Target, a CHRD domain-containing protein from Hymenobacter: MYPSLRFYATAAPLCVLLALTACSKRTDAYPQPAVVARWTIDGQERTSILARAETNFDKVNVYIYQNSMGPNSSGTQVAVSLSLPKSIGTYAIGTNSQTQATFIDLGTSTGPNGEPYTAETGSVTISTLTATSVSGTFTLTGRGYLNKQLTKTVTNGKFTATL

Starting minibinder, 92 residues: GYSKKEQSNQARFIFMLLIFMNKVRGIITSGSPKAKEEIKILGKRFKKEVKAFFKSIPNPKLVKDLKKELKRALKEFSKEAKELFKEVKKRQ

The predicted pose of the binder on its target:
Amino acid sequence: MYPSLRFYATAAPLCVLLALTACSKRTDAYPQPAVVARWTIDGQERTSILARAETNFDKVNVYIYQNSMGPNSSGTQVAVSLSLPKSIGTYAIGTNSQTQATFIDLGTSTGPNGEPYTAETGSVTISTLTATSVSGTFTLTGRGYLNKQLTKTVTNGKFTATL
Amino acid sequence: GYSKKEQSNQARFIFMLLIFMNKVRGIITSGSPKAKEEIKILGKRFKKEVKAFFKSIPNPKLVKDLKKELKRALKEFSKEAKELFKEVKKRQ
């Protein structure tokens, strides 16, 4: 009946924060967390209800989380990581670019956690950047780190991340 | 080979490493005059995260293999970072 409590035990610091939020007096009227990120990989749309950002030096880093749903995995995990200049704009992915991205192909229903990919081409757009929020879009083509013969393209990426 | 759970831990560790290296590349290519100081701070945070992650892995052979890969990857990355610094300084 209850969602995996083991899932929350593996991310204890985040579970504490989420539990405190869930104790809000307005949570009883709150049916579902809003989708804050989307992306398409292998022709299948992925969605996320958790995206965080942090500023680090002259950069903003965005982490988009996805549940691992496979039989050999549990918990909420980072699925897409973007390292971006701290300003509104459109940035190309490249070795000497200030914009870098990695992603991991997490299954939606079955199977193990997938391959980690390094983005080699693509672009990321920051469309809004405030004291509390970063939003934008992305398209990425990456190469597998463990299986270097693999390539994968992420399209229709969209996010709103909380600082 | 590794079990499915061990493969998942391997992939997660590699993903942590990729994120770290990309952050460092971003700092260098920004041309920040404080890049080396910023990377040192980032490196201390990364070392703490790696230590905590390795403690969560029950298989000591996997931890040994991941430490070996970490050392190899950072050695290669150090060479790349040196070249990136040279390229950035030439343009300034």
């Amino acid at each position: 009946m209850y969602p995996s409590l083991r899932f929350y035990a593996t991310a204890a610091p985040l579970c504490v924060l989420l539990a405190l939020t869930a104790c809000s007096k307005r949570t009883d009227a709150y049916p579902q967390p809003a989708v804050v990120a989307r992306w398409t990989i292998d022709g299948q749309e992925r969605t996320s209800i958790l995206a965080r950002a942090e500023t680090n030096f002259d950069k903003v880093n965005v982490y988009i989380y996805q549940n691992s749903m496979g039989p050999n995995s549990s918990g909420t995990q980072v699925a897409v990581s973007l390292s971006l200049p701290k300003s509104i704009g459109t940035y190309a992915i490249g070795t000497n670019s200030q914009t870098q991205a990695t992603f991991i192909d997490l299954g939606t229903s079955t199977g193990p956690n997938g391959e980690p990919y390094t983005a080699e081409t693509g672009s990321v757009t920051i469309s809004t950047l405030t004291a509390t929020s970063v939003s934008g879009t992305f398209t990425l083509t990456g190469r597998g780190y463990l299986n270097k013969q693999l390539t994968k393209t992420v399209t229709n990426g969209k996010f709103t991340a909380t600082l | 080979g590794y079990s499915k759970k061990e493969q998942s831990n391997q992939a997660r560790f590699i993903f942590m490493l990729l994120i770290f290296m990309n952050k460092v590349r971003g700092i260098i290519t920004s041309g920040s005059p404080k890049a080396k100081e910023e990377i040192k701070i980032l490196g201390k945070r990364f070392k703490k995260e790696v230590k905590a992650f390795f403690k969560s892995i029950p298989n000591p052979k996997l931890v040994k293999d991941l430490k070996k890969e970490l050392k190899r990857a950072l050695k290669e990355f150090s060479k790349e970072a040196k070249e990136l610094f040279k390229e950035v300084k030439k343009r300034q």

The site comprised target strands and adjoining loops. Binder helix 1 lay across the strands, with F15 among target V78, A79, T102, F103, I104 and P116, while helix 3 reached target loop residue Y145. Every structure and every reported effect on binding was a computational prediction, not an experimental measurement. Mutations were made in the binder, each time on the best design so far (the template).

I14->W enlarged a helix 1 residue that lay against target P116, Y145 and L146. The design ranked far lower. In a different pose, the tryptophan met target G114, E115, P116 and L146 but not Y145, suggesting that the indole did not fit the original space.

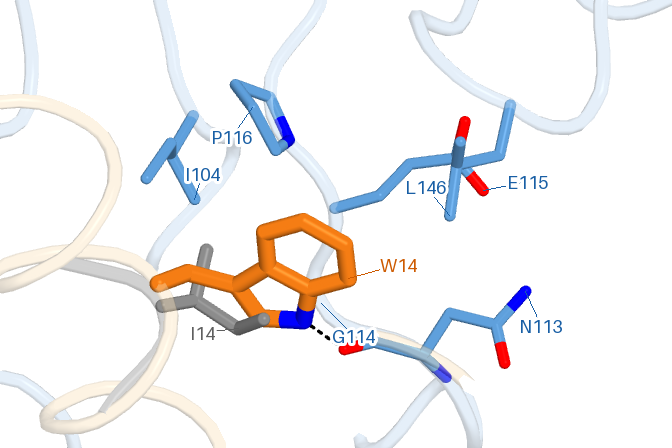
I14->W near target P116 and L146, with the old binder laid onto the new pose (old side chain gray, new orange, target residues blue). These views use one predicted model apiece and draw its polar contacts as dashes; a bond that most other predictions lack is treated as absent in the text.

L18->M altered a helix 1 contact with target T102 and Y145. Predicted binding was essentially unchanged, and leucine stayed. Methionine additionally reached target P116 and T118, but its flexibility may have offset the extra packing.

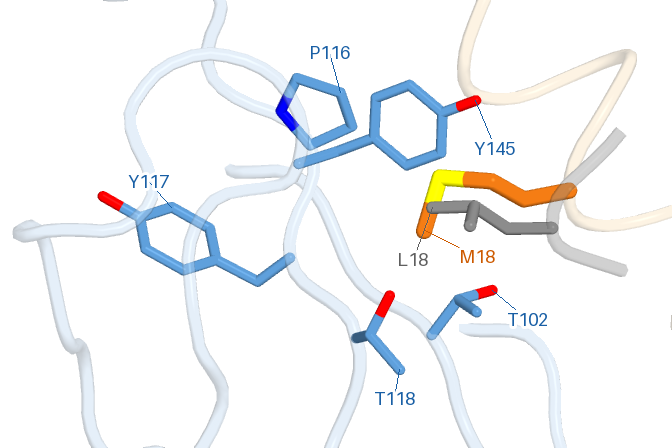
L18->M among target T102, P116, T118 and Y145.

L17->R replaced a helix 1 leucine that grazed target Y145. The calculation disfavored it. Arginine hydrogen-bonded to Y145, but the pose shifted, binder E69 lost its own bond to that tyrosine, and binder Q10 and L18 left target L146 and T102, respectively. The new bond probably displaced more than it supplied.

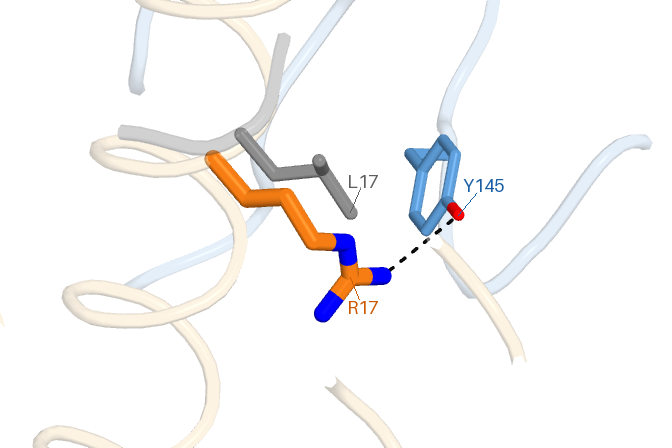
L17->R beside target Y145.

I14->M put an unbranched chain where isoleucine touched target P116, Y145 and L146. The result was a predicted loss. Methionine kept Y145 and L146 but not P116, and the hydrogen bond from binder R72 to Y145 disappeared. In this template, isoleucine apparently held the neighboring contacts together better.

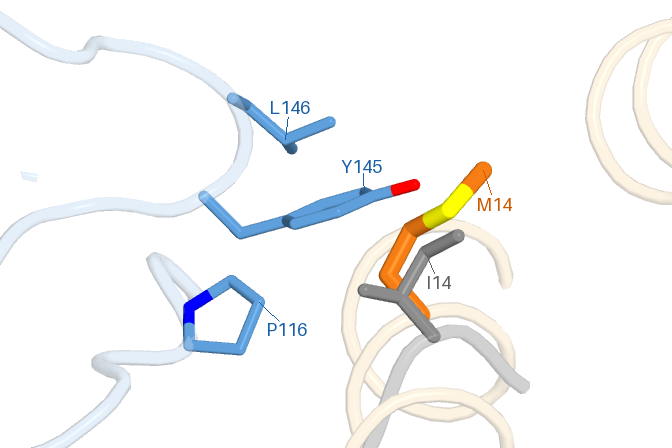
I14->M with target P116, Y145 and L146.

F15->Y added a hydroxyl to the helix 1 ring seated among target V78, A79, T102, F103, I104 and P116. This design was predicted to bind worse. Tyrosine retained most of the packing and hydrogen-bonded to the backbone of A79 and T102, which may not have repaid the cost of stripping water from the hydroxyl.

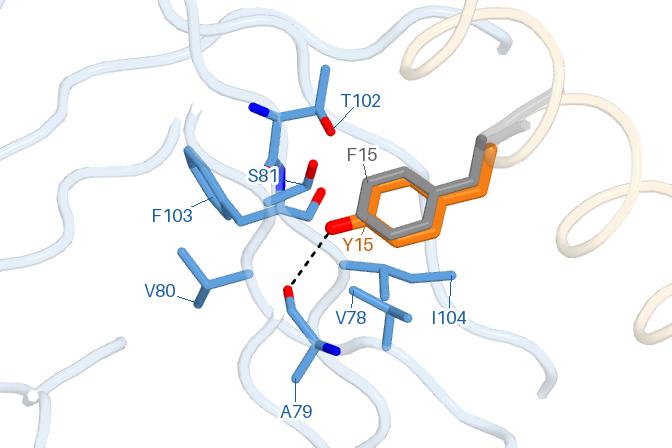
F15->Y among target V78, A79, T102, F103 and I104.

In helix 3, E69->W replaced a glutamate that both rested against and hydrogen-bonded to target Y145. A large predicted loss followed. The binder could not be placed reliably, so the lost bond and added bulk were only possible explanations.

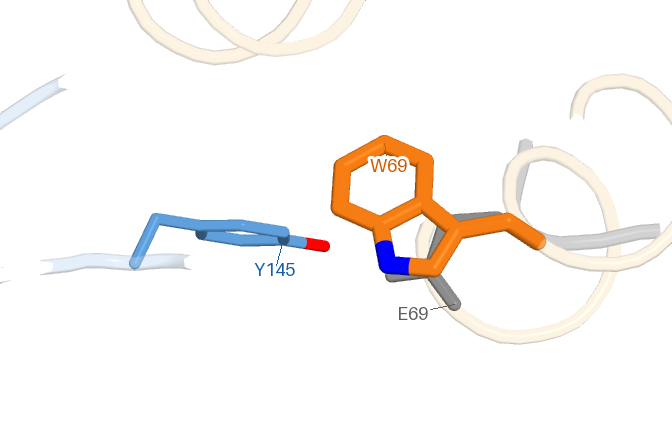
E69->W near target Y145, with the variant laid onto the template's pose.

R25->L removed the charge from a helix 1 residue lying against target Q100. It ranked lower. Leucine still touched Q100, and binder T29 gained packing and a backbone hydrogen bond with target Q98, so the contacts did not explain the result.

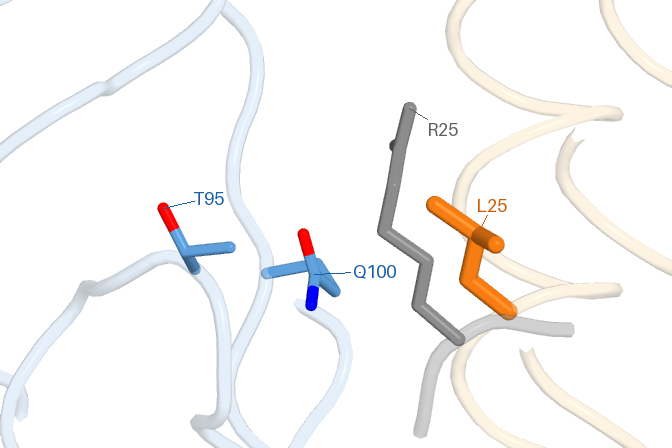
R25->L with target T95 and Q100.

T29->A shortened a helix 1 residue in marginal contact with target S97. The calculation favored this design, which became the template. Alanine settled against target S97 and Q98, and binder L18 reached target P116. The smaller side chain probably let the helix approach the loop more closely.

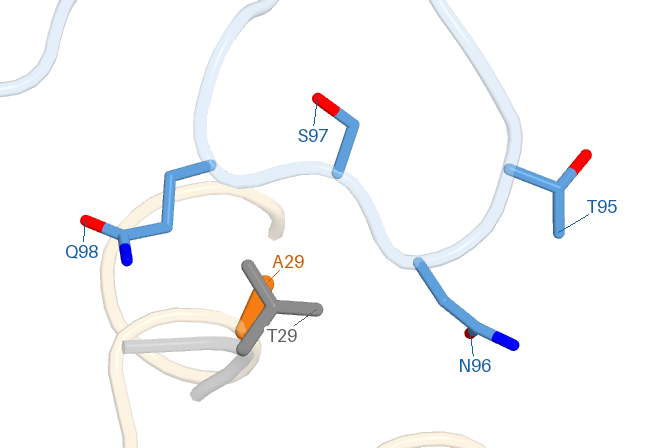
T29->A beside target S97 and Q98.

R25->P placed proline at the helix 1 contact with target Q100. The design was predicted to bind far worse and yielded no dependable pose. Proline lacks the amide hydrogen needed for helical hydrogen bonding and likely distorted the main interface helix.

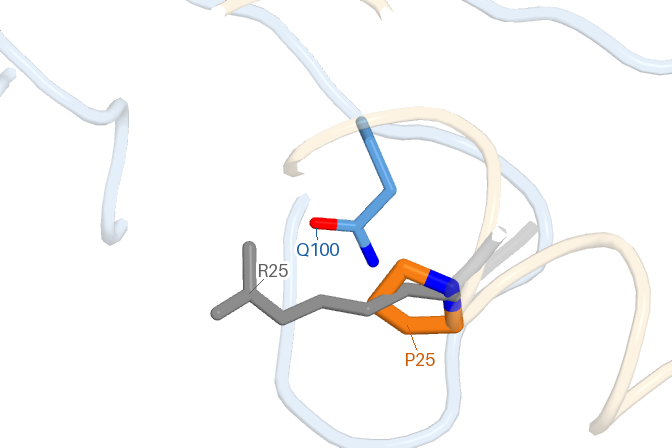
R25->P near target Q100, with the variant laid onto the template's pose.

A29->S and R72->F were made together; the alanine had touched target S97 and Q98, and the helix 3 arginine had hydrogen-bonded to target Y145. The pair was disfavored by the calculation. Serine preserved the loop contacts, whereas phenylalanine found no lasting partner. The missing bond was a plausible cause, although the two effects were not separated.

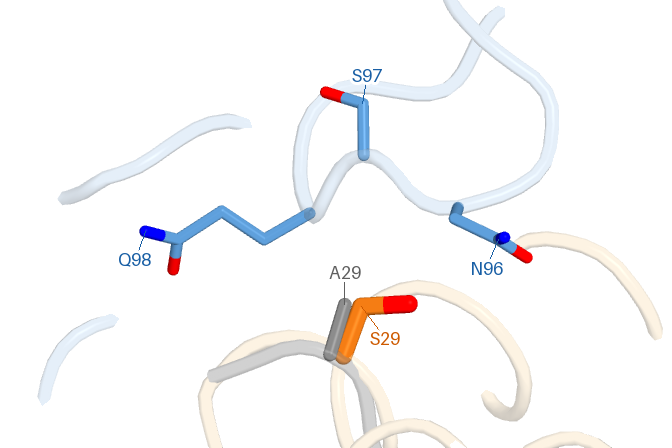
A29->S beside target N96, S97 and Q98.

A29->R introduced a long, charged side chain where alanine met target S97 and Q98. It ranked below the template. Arginine bonded to the backbone of target T95 and S97, but binder S30 left target Q98 and binder R45 lost a salt bridge to target E54. Accommodating the larger residue seemed to disturb other contacts.

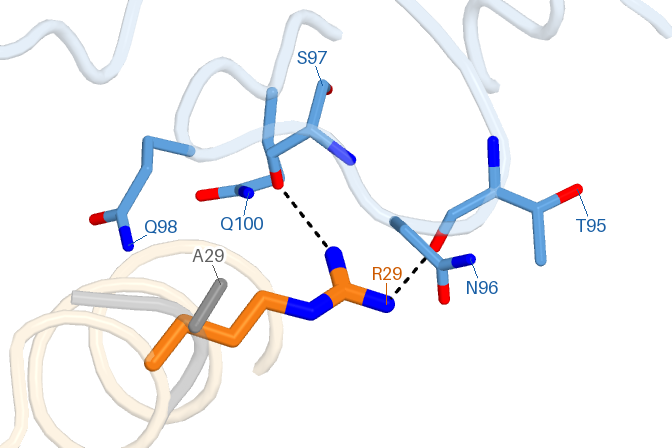
A29->R with target T95, S97 and Q98.

Q7->K, at a helix 1 position that brushed target N113, was combined with E38->M, at a helix 2 contact with target F57. The ranking hardly moved, and neither was kept. Lysine made no persistent contact; methionine lay against target N56, F57 and K59, with a backbone hydrogen bond to N56. Either these contacts added little or the mutations offset each other.

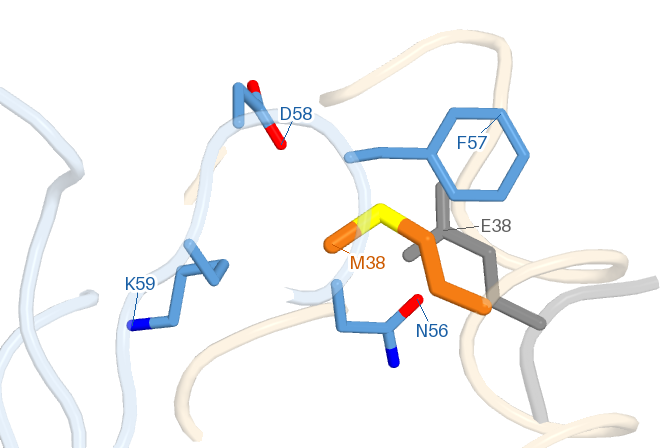
E38->M among target N56, F57 and K59.

R72->Y exchanged the helix 3 arginine bonded to target Y145 for an aromatic residue. The variant was a poorer predicted binder. Like phenylalanine, tyrosine failed to engage the target stably, although binder E37 and I41 gained contact with target F57. Arginine's reach and hydrogen bonding probably mattered here.

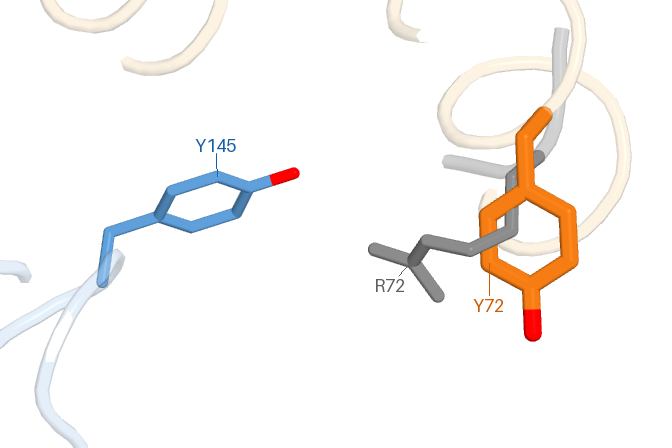
R72->Y near target Y145.

R12->L substituted a hydrophobic residue for the helix 1 arginine lying against target Q77. It gave a predicted gain and was carried forward with T29->A. The pose shifted and leucine contacted target P112, whose nonpolar ring plausibly suited an aliphatic partner.

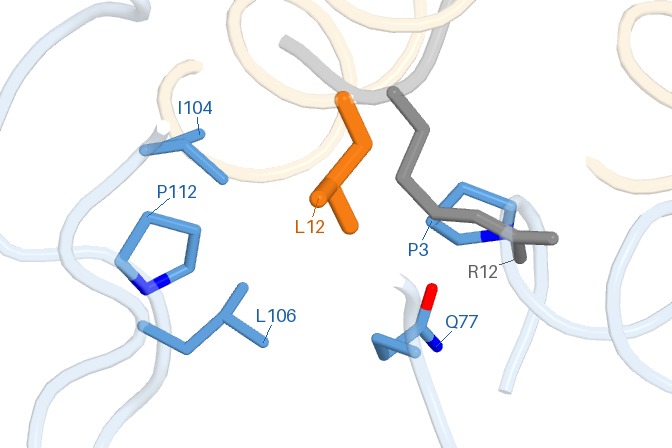
R12->L with target Q77, I104 and P112.

F53->L trimmed a helix 2 residue that had no sustained contact with the target. The design ranked lower. Leucine made none either, but the pose moved and binder S8 lost contact with target P112. The effect was presumably indirect, perhaps through packing between the binder's helices.

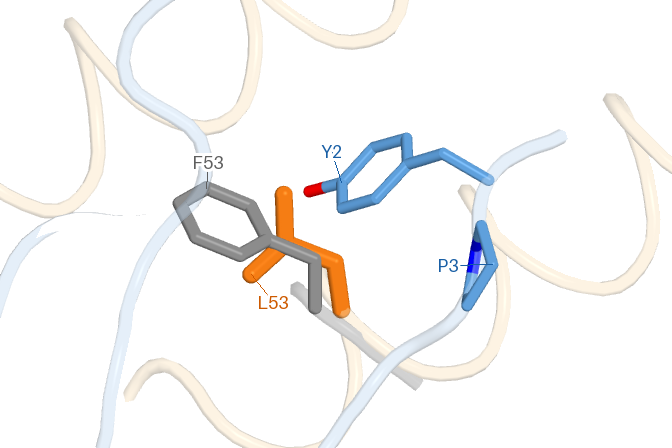
F53->L with target Y2 and P3.

A11->W and N22->A were paired in helix 1, where A11 had touched target P112, and N22 had touched target Q100 and hydrogen-bonded to the backbone of target A101. The design was predicted to bind better, and both mutations entered the template. In a shifted pose, tryptophan spread along the target loop from P112 to P116, while alanine kept Q100 without the hydrogen bond. Broader loop coverage, reduced bulk at position 22, or both could have been responsible.

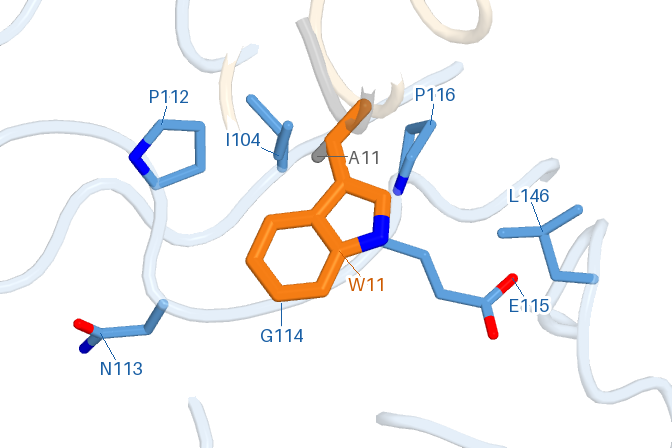
A11->W along target P112, N113, G114, E115 and P116.

S8->M and I14->M changed two helix 1 residues, the first skimming target T110, G111 and P112 and the second resting on target P116, Y145 and L146. The design ranked level with the template, which was retained. As the pose shifted, M8 lay against G111 and P112, and M14 kept the isoleucine's partners; binder L18 gained target Y117, but binder W11 lost P116. Gains and losses may have cancelled, or this template may have tolerated M14 better.

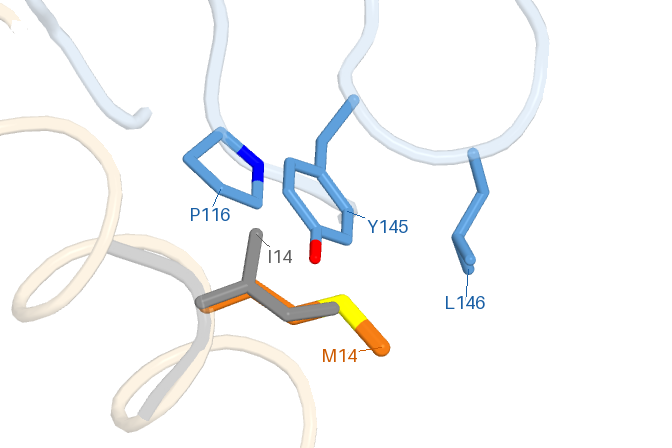
I14->M beside target P116, Y145 and L146.

The best design carried A11->W, R12->L, N22->A and T29->A, had a confidently modelled interface, and ranked far higher than the start: GYSKKEQSNQWLFIFMLLIFMAKVRGIIASGSPKAKEEIKILGKRFKKEVKAFFKSIPNPKLVKDLKKELKRALKEFSKEAKELFKEVKKRQ

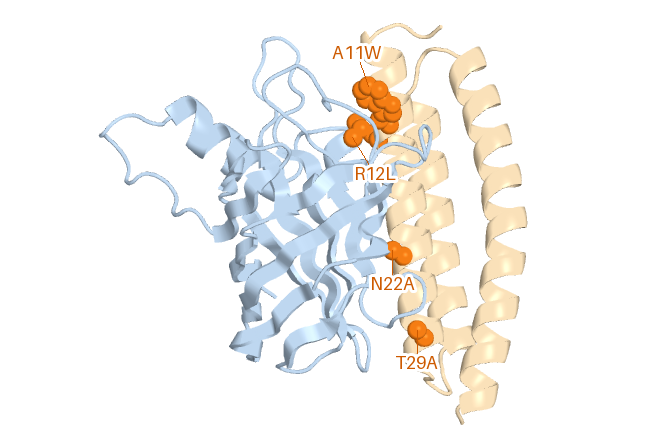
The final complex, with the target pale blue, the binder pale orange and side chains differing from the start as orange spheres.

Overall, the predictions favored a hydrophobic face on binder helix 1: F15 on the target strands, I19 against target S81, I14 and L18 against target P116 and Y145, and L12 against target P112. They preferred a small alanine at position 29, beside target S97 and Q98, and, as a pair, a broad W11 on the target's P112 to P116 loop with A22 at target Q100. Polar binder residues completed the interface, with E69 and R72 hydrogen-bonded to target Y145, R25 against target Q100, and the untested K23 and R45 salt-bridged to target E54.

The calculation most strongly disfavored tryptophan at binder position 14 or 69 and proline within helix 1 at 25. It also argued against a hydroxyl on F15, arginine at 17 or 29, leucine at 25 or 53, and an aromatic residue at 72. New hydrogen bonds alone did not secure a predicted gain, particularly when they came at the expense of existing contacts.